# Substitutions in a nanobody designed against a Synchytrium enzyme

The starting design was a 122-residue nanobody modelled against the helices and loops of a putative gamma-glutamylcyclotransferase from Synchytrium. All structures and binding effects described here were computed, not measured.

Target sequence: MTDKPVPLFFYGTLQSPLVYSRVISRHFGSAFTQPKMVPAVLKGYYRRRVKDAVYPAITASPDHQVEGHLAYVQTQKEVDILDVFEGEDYQRTPVKVTLSNNDIVDAHVYVWIAEKDYLEDLEWHLDQFEQQGAPKWVTDIDEFENVDAMRAATK

Starting nanobody: QVQLQESGGGLVQAGGSLRLSCAASGTIDSIVIMGWYRQAPGKERELVASILNTGTEFYADSVKGRFTISRDNAKNTVYLQMNSLKPEDTAVYYCAVIESLRLRRRKFREYWGQGTQVTVSS

Predicted starting complex, target first:
Amino acid sequence: MTDKPVPLFFYGTLQSPLVYSRVISRHFGSAFTQPKMVPAVLKGYYRRRVKDAVYPAITASPDHQVEGHLAYVQTQKEVDILDVFEGEDYQRTPVKVTLSNNDIVDAHVYVWIAEKDYLEDLEWHLDQFEQQGAPKWVTDIDEFENVDAMRAATK
Amino acid sequence: QVQLQESGGGLVQAGGSLRLSCAASGTIDSIVIMGWYRQAPGKERELVASILNTGTEFYADSVKGRFTISRDNAKNTVYLQMNSLKPEDTAVYYCAVIESLRLRRRKFREYWGQGTQVTVSS
């Protein structure tokens, strides 16, 4: 049975090809490379920084909107991986997003469901993350990891 | 911290079978992903198979239908049953485990085994 593509709205670090490739794709095969992403806007949500983290979160906020990208994730297996990496602080939630041609498309987005006091009153910016955070973060792999076997393998 | 103990590698003739196992021990929060990767001489490390804590399985195309991954969550152990082995399966096989540090909020730790040699002779 062939999976149907799942439309997801990405607003955070997974918009970066470097992050997607390093964190998502390299452990699950080339079929899980970053999908083609097109600009989109999610209305009714507000993006903020997460305290002590390089990644952002969104919560419902009627007077705000979030710029990001729509992508079609090709398999449910890949969505299962994304759910693991987003963790329990986020819930994959049905939404409608607006494309640059004003088409409205059904999609899903990861919405923050943990305590809001972990969210800062500062907006998160992709360009700042890509220039300053992503290269360093990808090298360190998401706060910490045991790298002994990887070092031995790379000789 | 998590320690990985790999076993089951060795020399086998083409068409034969091997079963790899990898047991995780130590202070473990939650193991969300377990898998097997391999690296042949002069090549990059590649995914062979992985399995999520939900049971979702992933396979490289080159091994699909011949290899089967499974896990025993009670023992924190992952297995790779390798059937119909071919000389091109010769590689060092590495176990990998990803732990979710739930108290640390969206923090993950990736552990790798030392590797076990699988050699398939023609």
């Amino acid at each position: 049975m062939t999976d149907k593509p799942v439309p997801l709205f990405f607003y955070g670090t997974l918009q970066s090809p470097l992050v997607y490739s390093r964190v998502i794709s390299r452990h699950f095969g080339s079929a899980f490379t970053q999908p083609k992403m097109v600009p989109a806007v999610l209305k009714g949500y507000y993006r903020r920084r997460v305290k002590d983290a390089v990644y952002p979160a969104i919560t419902a906020s009627p007077d705000h909107q979030v710029e990001g990208h729509l992508a079609y994730v090709q398999t449910q297996k890949e969505v299962d991986i994304l759910d693991v990496f987003e963790g329990e602080d986020y819930q994959r939630t049905p939404v409608k997003v607006t494309l640059s041609n004003n088409d409205i498309v059904d999609a899903h987005v990861y919405v923050w469901i943990a305590e809001k006091d972990y969210l800062e009153d500062l907006e998160w910016h992709l360009d700042q993350f890509e220039q300053q955070g992503a290269p360093k973060w990808v090298t360190d792999i998401d706060e910490f990891e045991n790298v002994d076997a990887m070092r031995a393998a790379t000789k | 911290q998590v320690q990985l103990q790999e076993s089951g590698g060795g020399l086998v003739q083409a068409g034969g079978s091997l079963r790899l196992s990898c047991a995780a021990s130590g202070t473990i929060d939650s193991i969300v992903i377990m898998g097997w990767y391999r690296q042949a001489p002069g090549k990059e490390r590649e995914l062979v198979a992985s399995i999520l804590n939900t049971g979702t399985e992933f396979y490289a195309d080159s091994v699909k239908g011949r290899f089967t991954i499974s896990r025993d969550n009670a023992k924190n152990t992952v297995y790779l049953q390798m059937n119909s082995l071919k000389p091109e399966d010769t590689a060092v096989y590495y176990c990998a485990v990803i732990e979710s540090l739930r108290l640390r909020r969206r923090k993950f730790r990736e552990y790798w085994g030392q590797g076990t040699q699988v050699t398939v002779s023609s």

Numbering ran sequentially along each chain, following no antibody scheme. The binder's second variable loop, CDR2, lay against target Phe28 and the helix bearing Lys77, Asp80 and Ile81, while CDR1 touched Phe28 and Val84. The arginine-rich CDR3 formed salt bridges with target Glu86, Glu88, Asp89 and Glu143, and its Glu110 engaged target Arg26 and His27. Each step altered the best binder so far, termed the parent sequence.

Step 1. This step changed leucine 101 to threonine and arginine 109 to tyrosine; relative to the parent sequence, predicted binding deteriorated sharply. In CDR3, Arg109 had rested against target Glu145, whereas Leu101 had no lasting contact. The variant could not be placed reliably, leaving the cause unclear, and it was dropped.

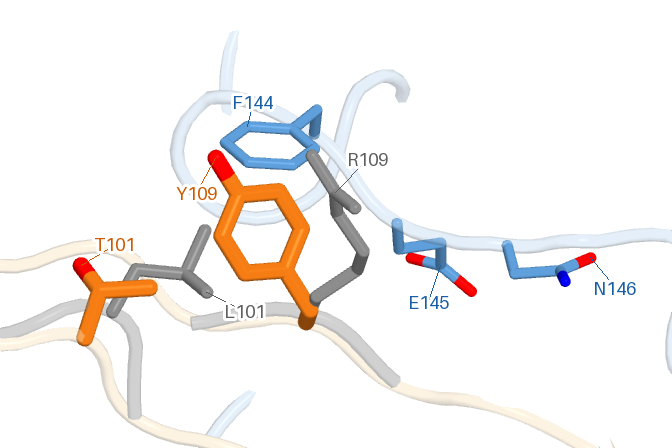
Arginine 109 to tyrosine and leucine 101 to threonine, overlaid on the parent pose, with old side chains gray, new ones orange, and target Phe144, Glu145 and Asn146 blue. These views use one predicted model apiece and draw its polar contacts as dashes; the discussion ignores those that don't recur across predictions.

Step 2. Here arginine 106 to lysine and phenylalanine 108 to tyrosine were examined. Modelled binding was greatly diminished. Arg106 had formed a salt bridge with target Glu86 and a hydrogen bond with Tyr90, and Phe108 had lain against target Phe85. Burying a tyrosine hydroxyl may have been costly, but no dependable pose emerged and the substitutions were not separated. Neither was kept.

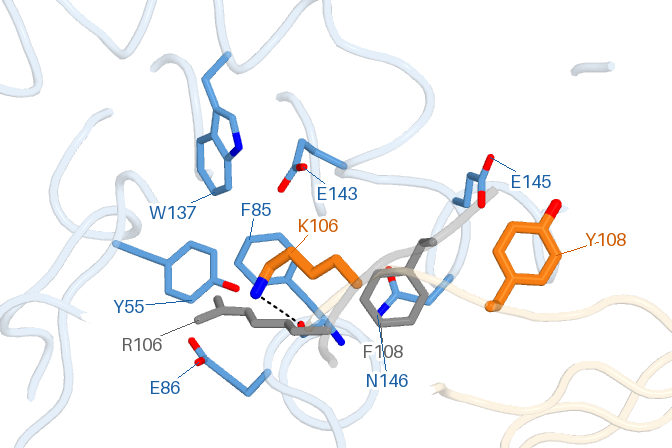
Arginine 106 to lysine and phenylalanine 108 to tyrosine, with target Tyr55, Phe85 and Glu86.

Step 3. The variant with leucine 52 to valine and leucine 101 to tyrosine was predicted to bind worse and was discarded. Leu52 in CDR2 had touched target Phe28 and Asp80, while Leu101 lacked a stable partner. The shorter valine may have filled that space less well, although the variant's position was uncertain.

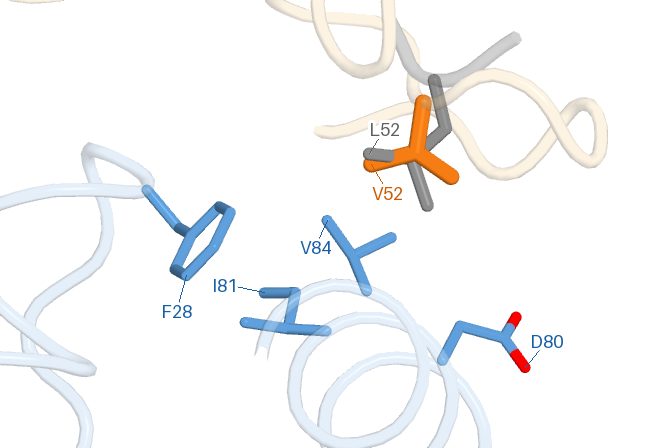
Leucine 52 to valine, with target Phe28, Asp80, Ile81 and Val84.

Step 4. Changing threonine 56 to histidine and arginine 106 to histidine gave a weaker predicted binder, with no well-defined pose. Thr56 in CDR2 had hydrogen-bonded to target Asp80. Histidine is bulkier than threonine and, being mostly neutral, was probably a poor replacement for arginine opposite target Glu86. The parent sequence stood.

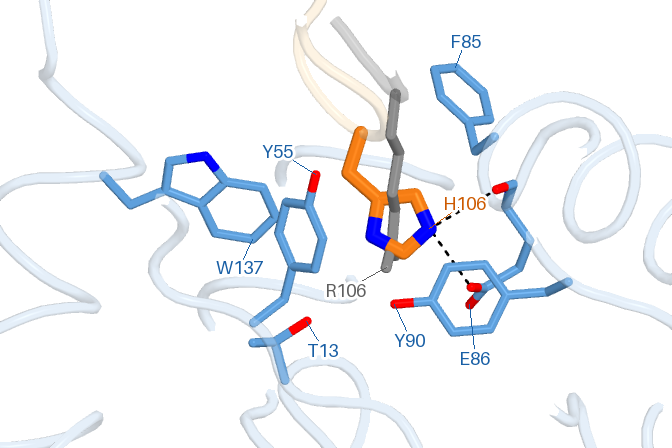
Arginine 106 to histidine, with target Tyr55, Glu86 and Tyr90.

Step 5. Carrying threonine 54 to isoleucine and arginine 109 to tyrosine, the binder was predicted to bind better than the parent sequence. Ile54 in CDR2 reached target Asp80, where threonine had made no lasting contact, and position 109 moved from target Glu145 to Glu143. The pose shifted, bringing binder Leu52, Glu110 and Trp112 against target Val84, Val147 and Arg151, respectively. This broader packing plausibly explained the gain, and Tyr109 was evidently not always harmful, despite step 1. Both substitutions were carried forward.

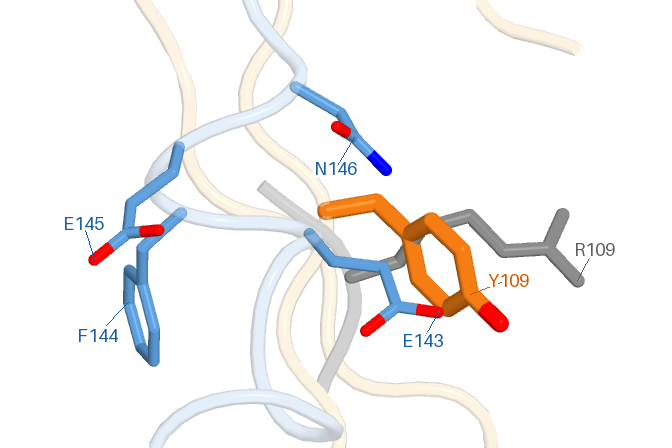
Arginine 109 to tyrosine, with target Glu143, Phe144 and Glu145.

Step 6. With leucine 52 to isoleucine and glutamate 57 to tyrosine, predicted affinity fell steeply. Leu52 had nestled among target Asp80, Ile81 and Val84, and Glu57 had shared a backbone hydrogen bond with target Lys77. Isoleucine branches nearer the backbone and may have fitted this helix poorly. The variant lacked a reliable pose and was set aside.

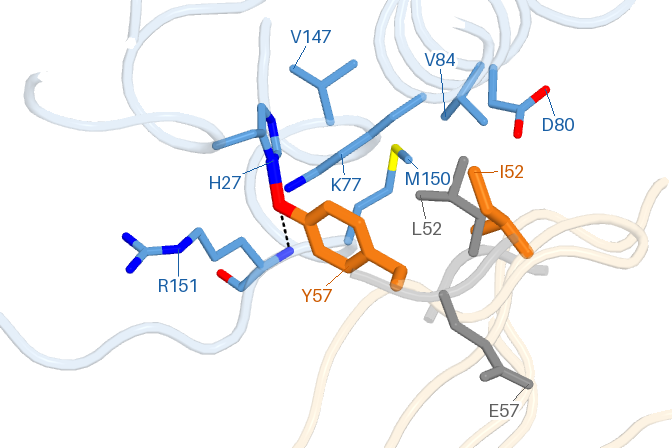
Leucine 52 to isoleucine and glutamate 57 to tyrosine, with target Lys77, Asp80 and Val84.

Step 7. This step changed leucine 52 to isoleucine and isoleucine 98 to leucine; computed binding deteriorated severely. Ile98 in CDR3 had lain against target His27, and the new contacts could not be established. Both substitutions preserved size and hydrophobicity, suggesting that shape mattered at one or both sites. Neither was retained.

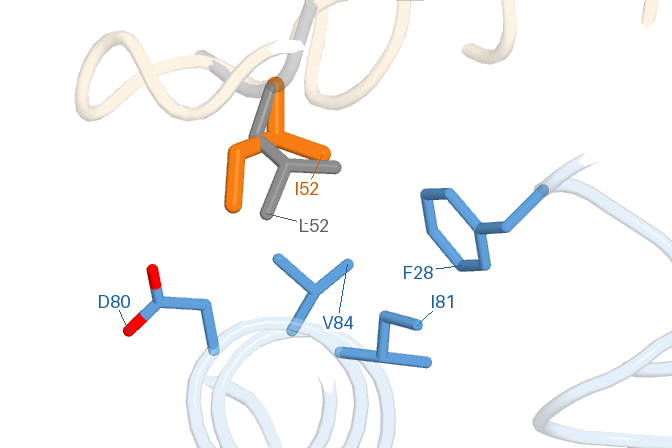
Leucine 52 to isoleucine, with target Phe28, Asp80, Ile81 and Val84.

Step 8. Here phenylalanine 58 to glutamate and arginine 104 to serine were examined. Predicted binding was much diminished, and the pose became uncertain. Phe58 in CDR2 had covered target Phe28, Lys77 and Ile81, while Arg104 in CDR3 had no regular partner. Placing a charge on that largely nonpolar patch seemed the likelier cause. The pair was rejected.

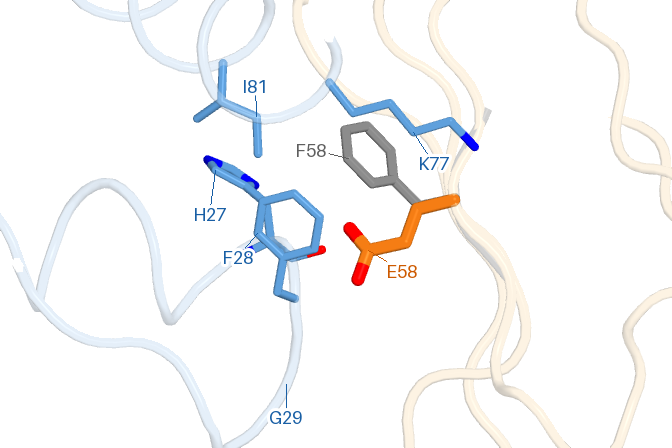
Phenylalanine 58 to glutamate, overlaid on the parent pose, with target Phe28, Lys77 and Ile81.

Step 9. The variant with serine 50 to arginine and arginine 105 to lysine was predicted to bind far worse. Ser50 in CDR2 had grazed target His27, and Arg105 in CDR3 had formed a salt bridge with target Asp89. Crowding at position 50 or a poorer fit of lysine to the aspartate were possible causes, with no trustworthy pose to distinguish them. The parent sequence remained.

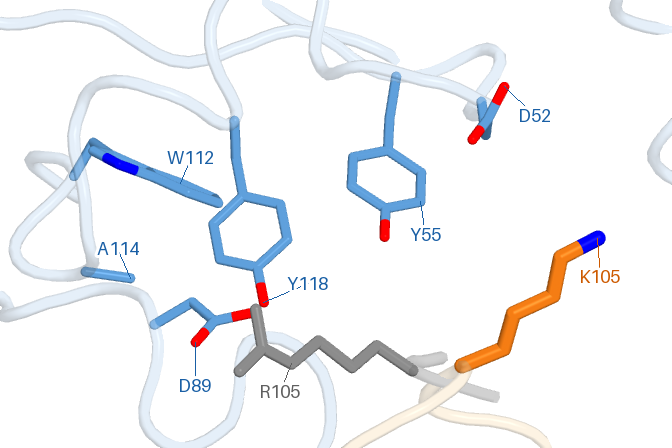
Arginine 105 to lysine, overlaid on the parent pose, with target Tyr55, Asp89 and Tyr118.

Step 10. Changing leucine 52 to tyrosine and arginine 105 to tyrosine produced a much weaker predicted binder, which was not kept. Its placement was unresolved, but a ring at position 52 may have crowded target Ile81 and Val84, and Tyr105 offered no positive charge to target Asp89.

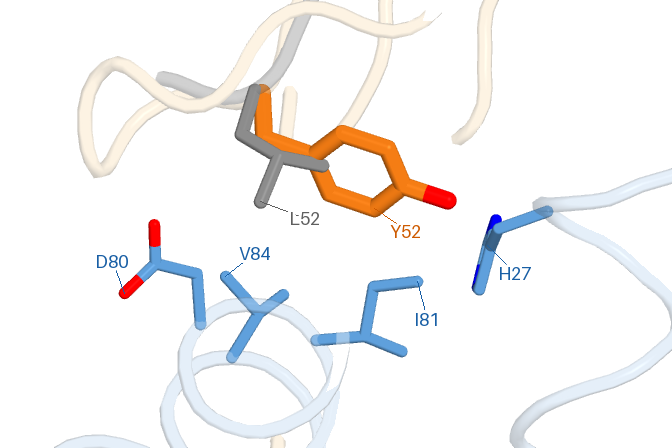
Leucine 52 to tyrosine, overlaid on the parent pose, with target Asp80, Ile81 and Val84.

Step 11. Carrying threonine 56 to glutamate and phenylalanine 58 to glutamine, the binder was expected to bind far worse than the parent sequence. Glu56 may have repelled target Asp80, the threonine's hydrogen-bond partner, while Gln58 lacked the ring that had covered target Phe28 and Ile81. No convincing pose emerged, and both were dropped.

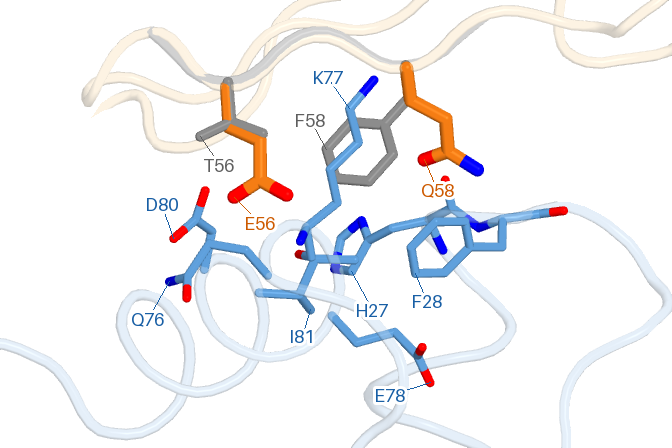
Threonine 56 to glutamate and phenylalanine 58 to glutamine, overlaid on the parent pose, with target Phe28, Lys77 and Asp80.

Step 12. With arginine 104 to phenylalanine and arginine 106 to lysine, predicted affinity rose. Lys106 preserved the salt bridge to target Glu86 amid Tyr55, Phe85 and Tyr90, and added packing and a backbone hydrogen bond with target Trp137. An acid surrounded by aromatic rings generally suits a long cationic side chain. Position 104 still had no consistent contact. As the pose shifted, binder Phe58 met target Phe32 and binder Lys107 paired with target Asp140, while the step 5 contacts with target Val147 and Arg151 lapsed. Neither substitution could be credited alone, and both entered the parent sequence.

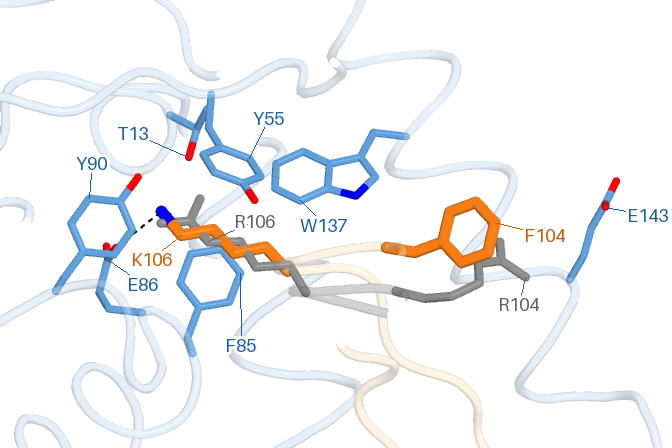
Arginine 106 to lysine and arginine 104 to phenylalanine, with target Tyr55, Glu86 and Trp137.

Step 13. This step changed threonine 56 to glutamate and lysine 106 to serine; modelled binding deteriorated greatly. Serine could not replace the salt bridge to target Glu86, and glutamate again risked repelling target Asp80. Both readings were tentative because the complex was poorly defined. The variant was discarded.

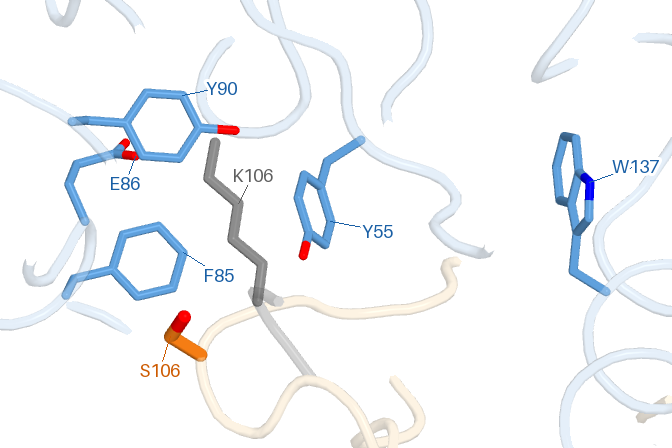
Lysine 106 to serine, with target Tyr55, Glu86 and Trp137.

Step 14. Here threonine 56 to valine and tyrosine 109 to phenylalanine were examined. Predicted binding was strongly diminished. Val56 still touched target Lys77 and Asp80 but lost the hydrogen bond to Asp80. Phe109 kept the tyrosine's contact, by then with target Phe144, and added Val147 and Met150. Since valine resembles threonine in shape, the missing hydroxyl at position 56 was a plausible cause, though position 109 also lost one. Neither substitution was kept.

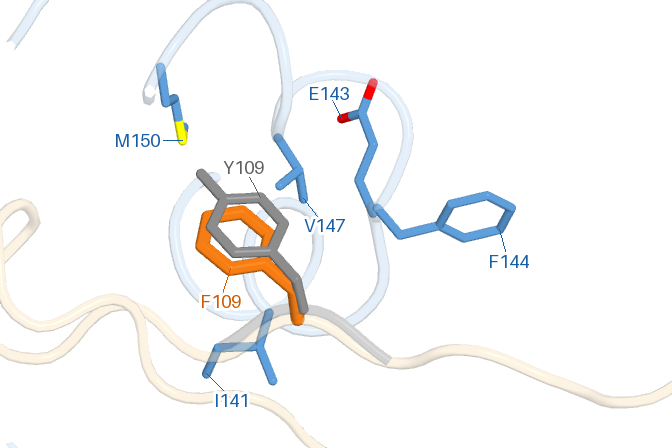
Tyrosine 109 to phenylalanine, with target Phe144, Val147 and Met150.

Step 15. The variant with leucine 52 to asparagine and arginine 105 to histidine was computed to bind far worse and was rejected. Its contacts were uncertain, but polar asparagine probably matched target Phe28, Ile81 and Val84 poorly, and histidine was unlikely to sustain the salt bridge to target Asp89.

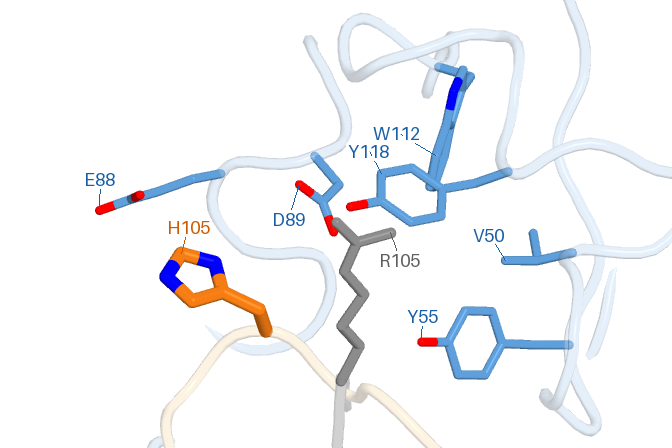
Arginine 105 to histidine, with target Tyr55, Asp89 and Tyr118.

Step 16. Changing isoleucine 33 to valine and lysine 107 to isoleucine yielded a stronger predicted binder. Val33 in CDR1 stayed against target Phe28. Ile107 gave up the salt bridge to target Asp140 and only brushed that residue, Trp137 and Ile141, while binder Phe108 gained contact with target His27. These changes did not clearly explain the improvement. Both substitutions were carried forward.

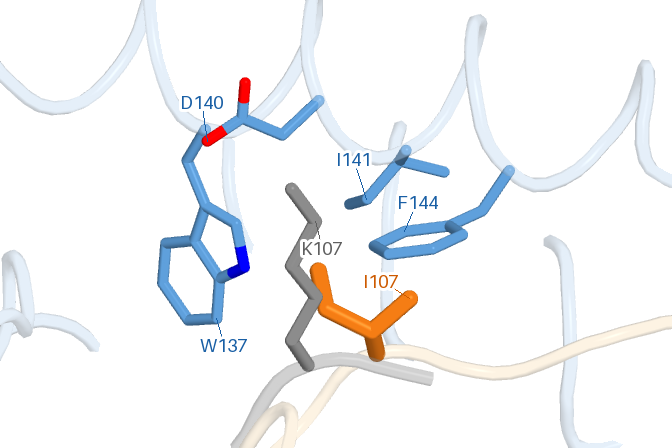
Lysine 107 to isoleucine, with target Trp137, Asp140 and Ile141.

Step 17. Carrying asparagine 53 to isoleucine and phenylalanine 108 to tryptophan, the binder was predicted to bind better than the parent sequence. Ile53 in CDR2 settled against target Val84, which asparagine had only skimmed. Trp108 retained target Val23, Phe28 and Phe85 and exchanged His27 for Val84. In the binder framework, Tyr37 hydrogen-bonded to target His27, and Leu47 met His27 and Phe28, although binder Lys106 lost its packing against target Trp137. Fuller burial of the nonpolar surface around Val84 probably helped, and both substitutions were kept.

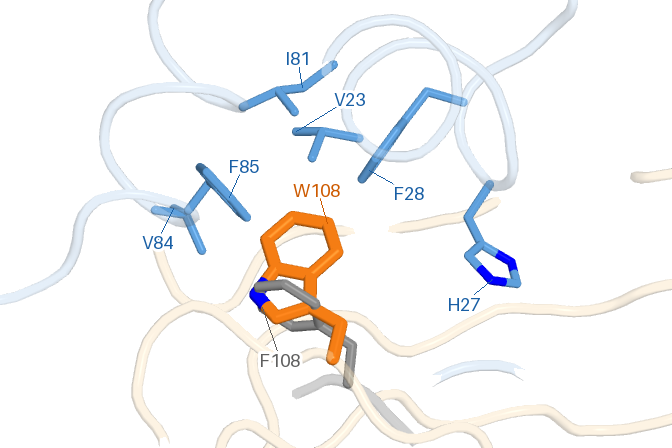
Phenylalanine 108 to tryptophan, with target Val23, Phe28, Val84 and Phe85.

The step 17 design was the best overall and was predicted to bind far better than the start, with a confidently modelled interface. Its new residues were Val33, Ile53, Ile54, Phe104, Lys106, Ile107, Trp108 and Tyr109.

Final nanobody: QVQLQESGGGLVQAGGSLRLSCAASGTIDSIVVMGWYRQAPGKERELVASILIIGTEFYADSVKGRFTISRDNAKNTVYLQMNSLKPEDTAVYYCAVIESLRLFRKIWYEYWGQGTQVTVSS

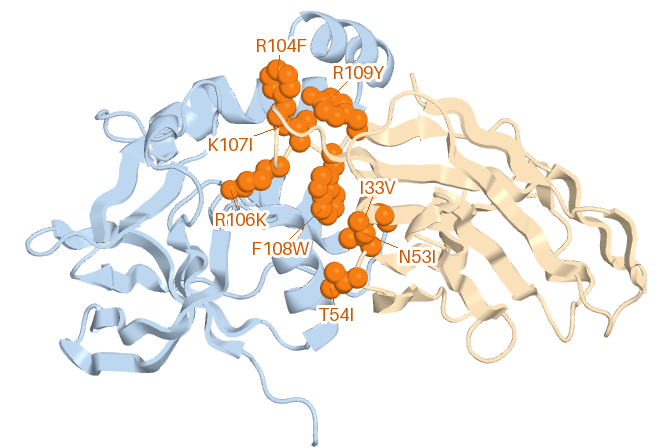
The final complex, with the target pale blue, the binder pale orange and side chains differing from the start as orange spheres.

The predictions favored nonpolar coverage of target Phe28, Ile81, Val84 and Phe85, supplied by leucine at binder position 52, isoleucines at 53 and 54, phenylalanine at 58 and tryptophan at 108. Around this patch they favored matched polar groups: a small hydroxyl-bearing residue at 56 for target Asp80, arginine at 105 for Glu88 and Asp89, and lysine or arginine at 106 for Glu86. Binder Glu110, never varied, paired with target Arg22 and Arg26. Elsewhere CDR3 could trade positive charge for hydrophobic or aromatic side chains, with positions 104, 107 and 109 ending against target Met150, Trp137 and Val147, respectively.

Because substitutions came in pairs, preferences at single positions remained inferences. Within that limit, the predictions favored avoiding a change of shape or polarity at 52, replacement of threonine at 56 or arginine at 105, polar residues at 58, loss of charge at 106 and possibly tyrosine at 108.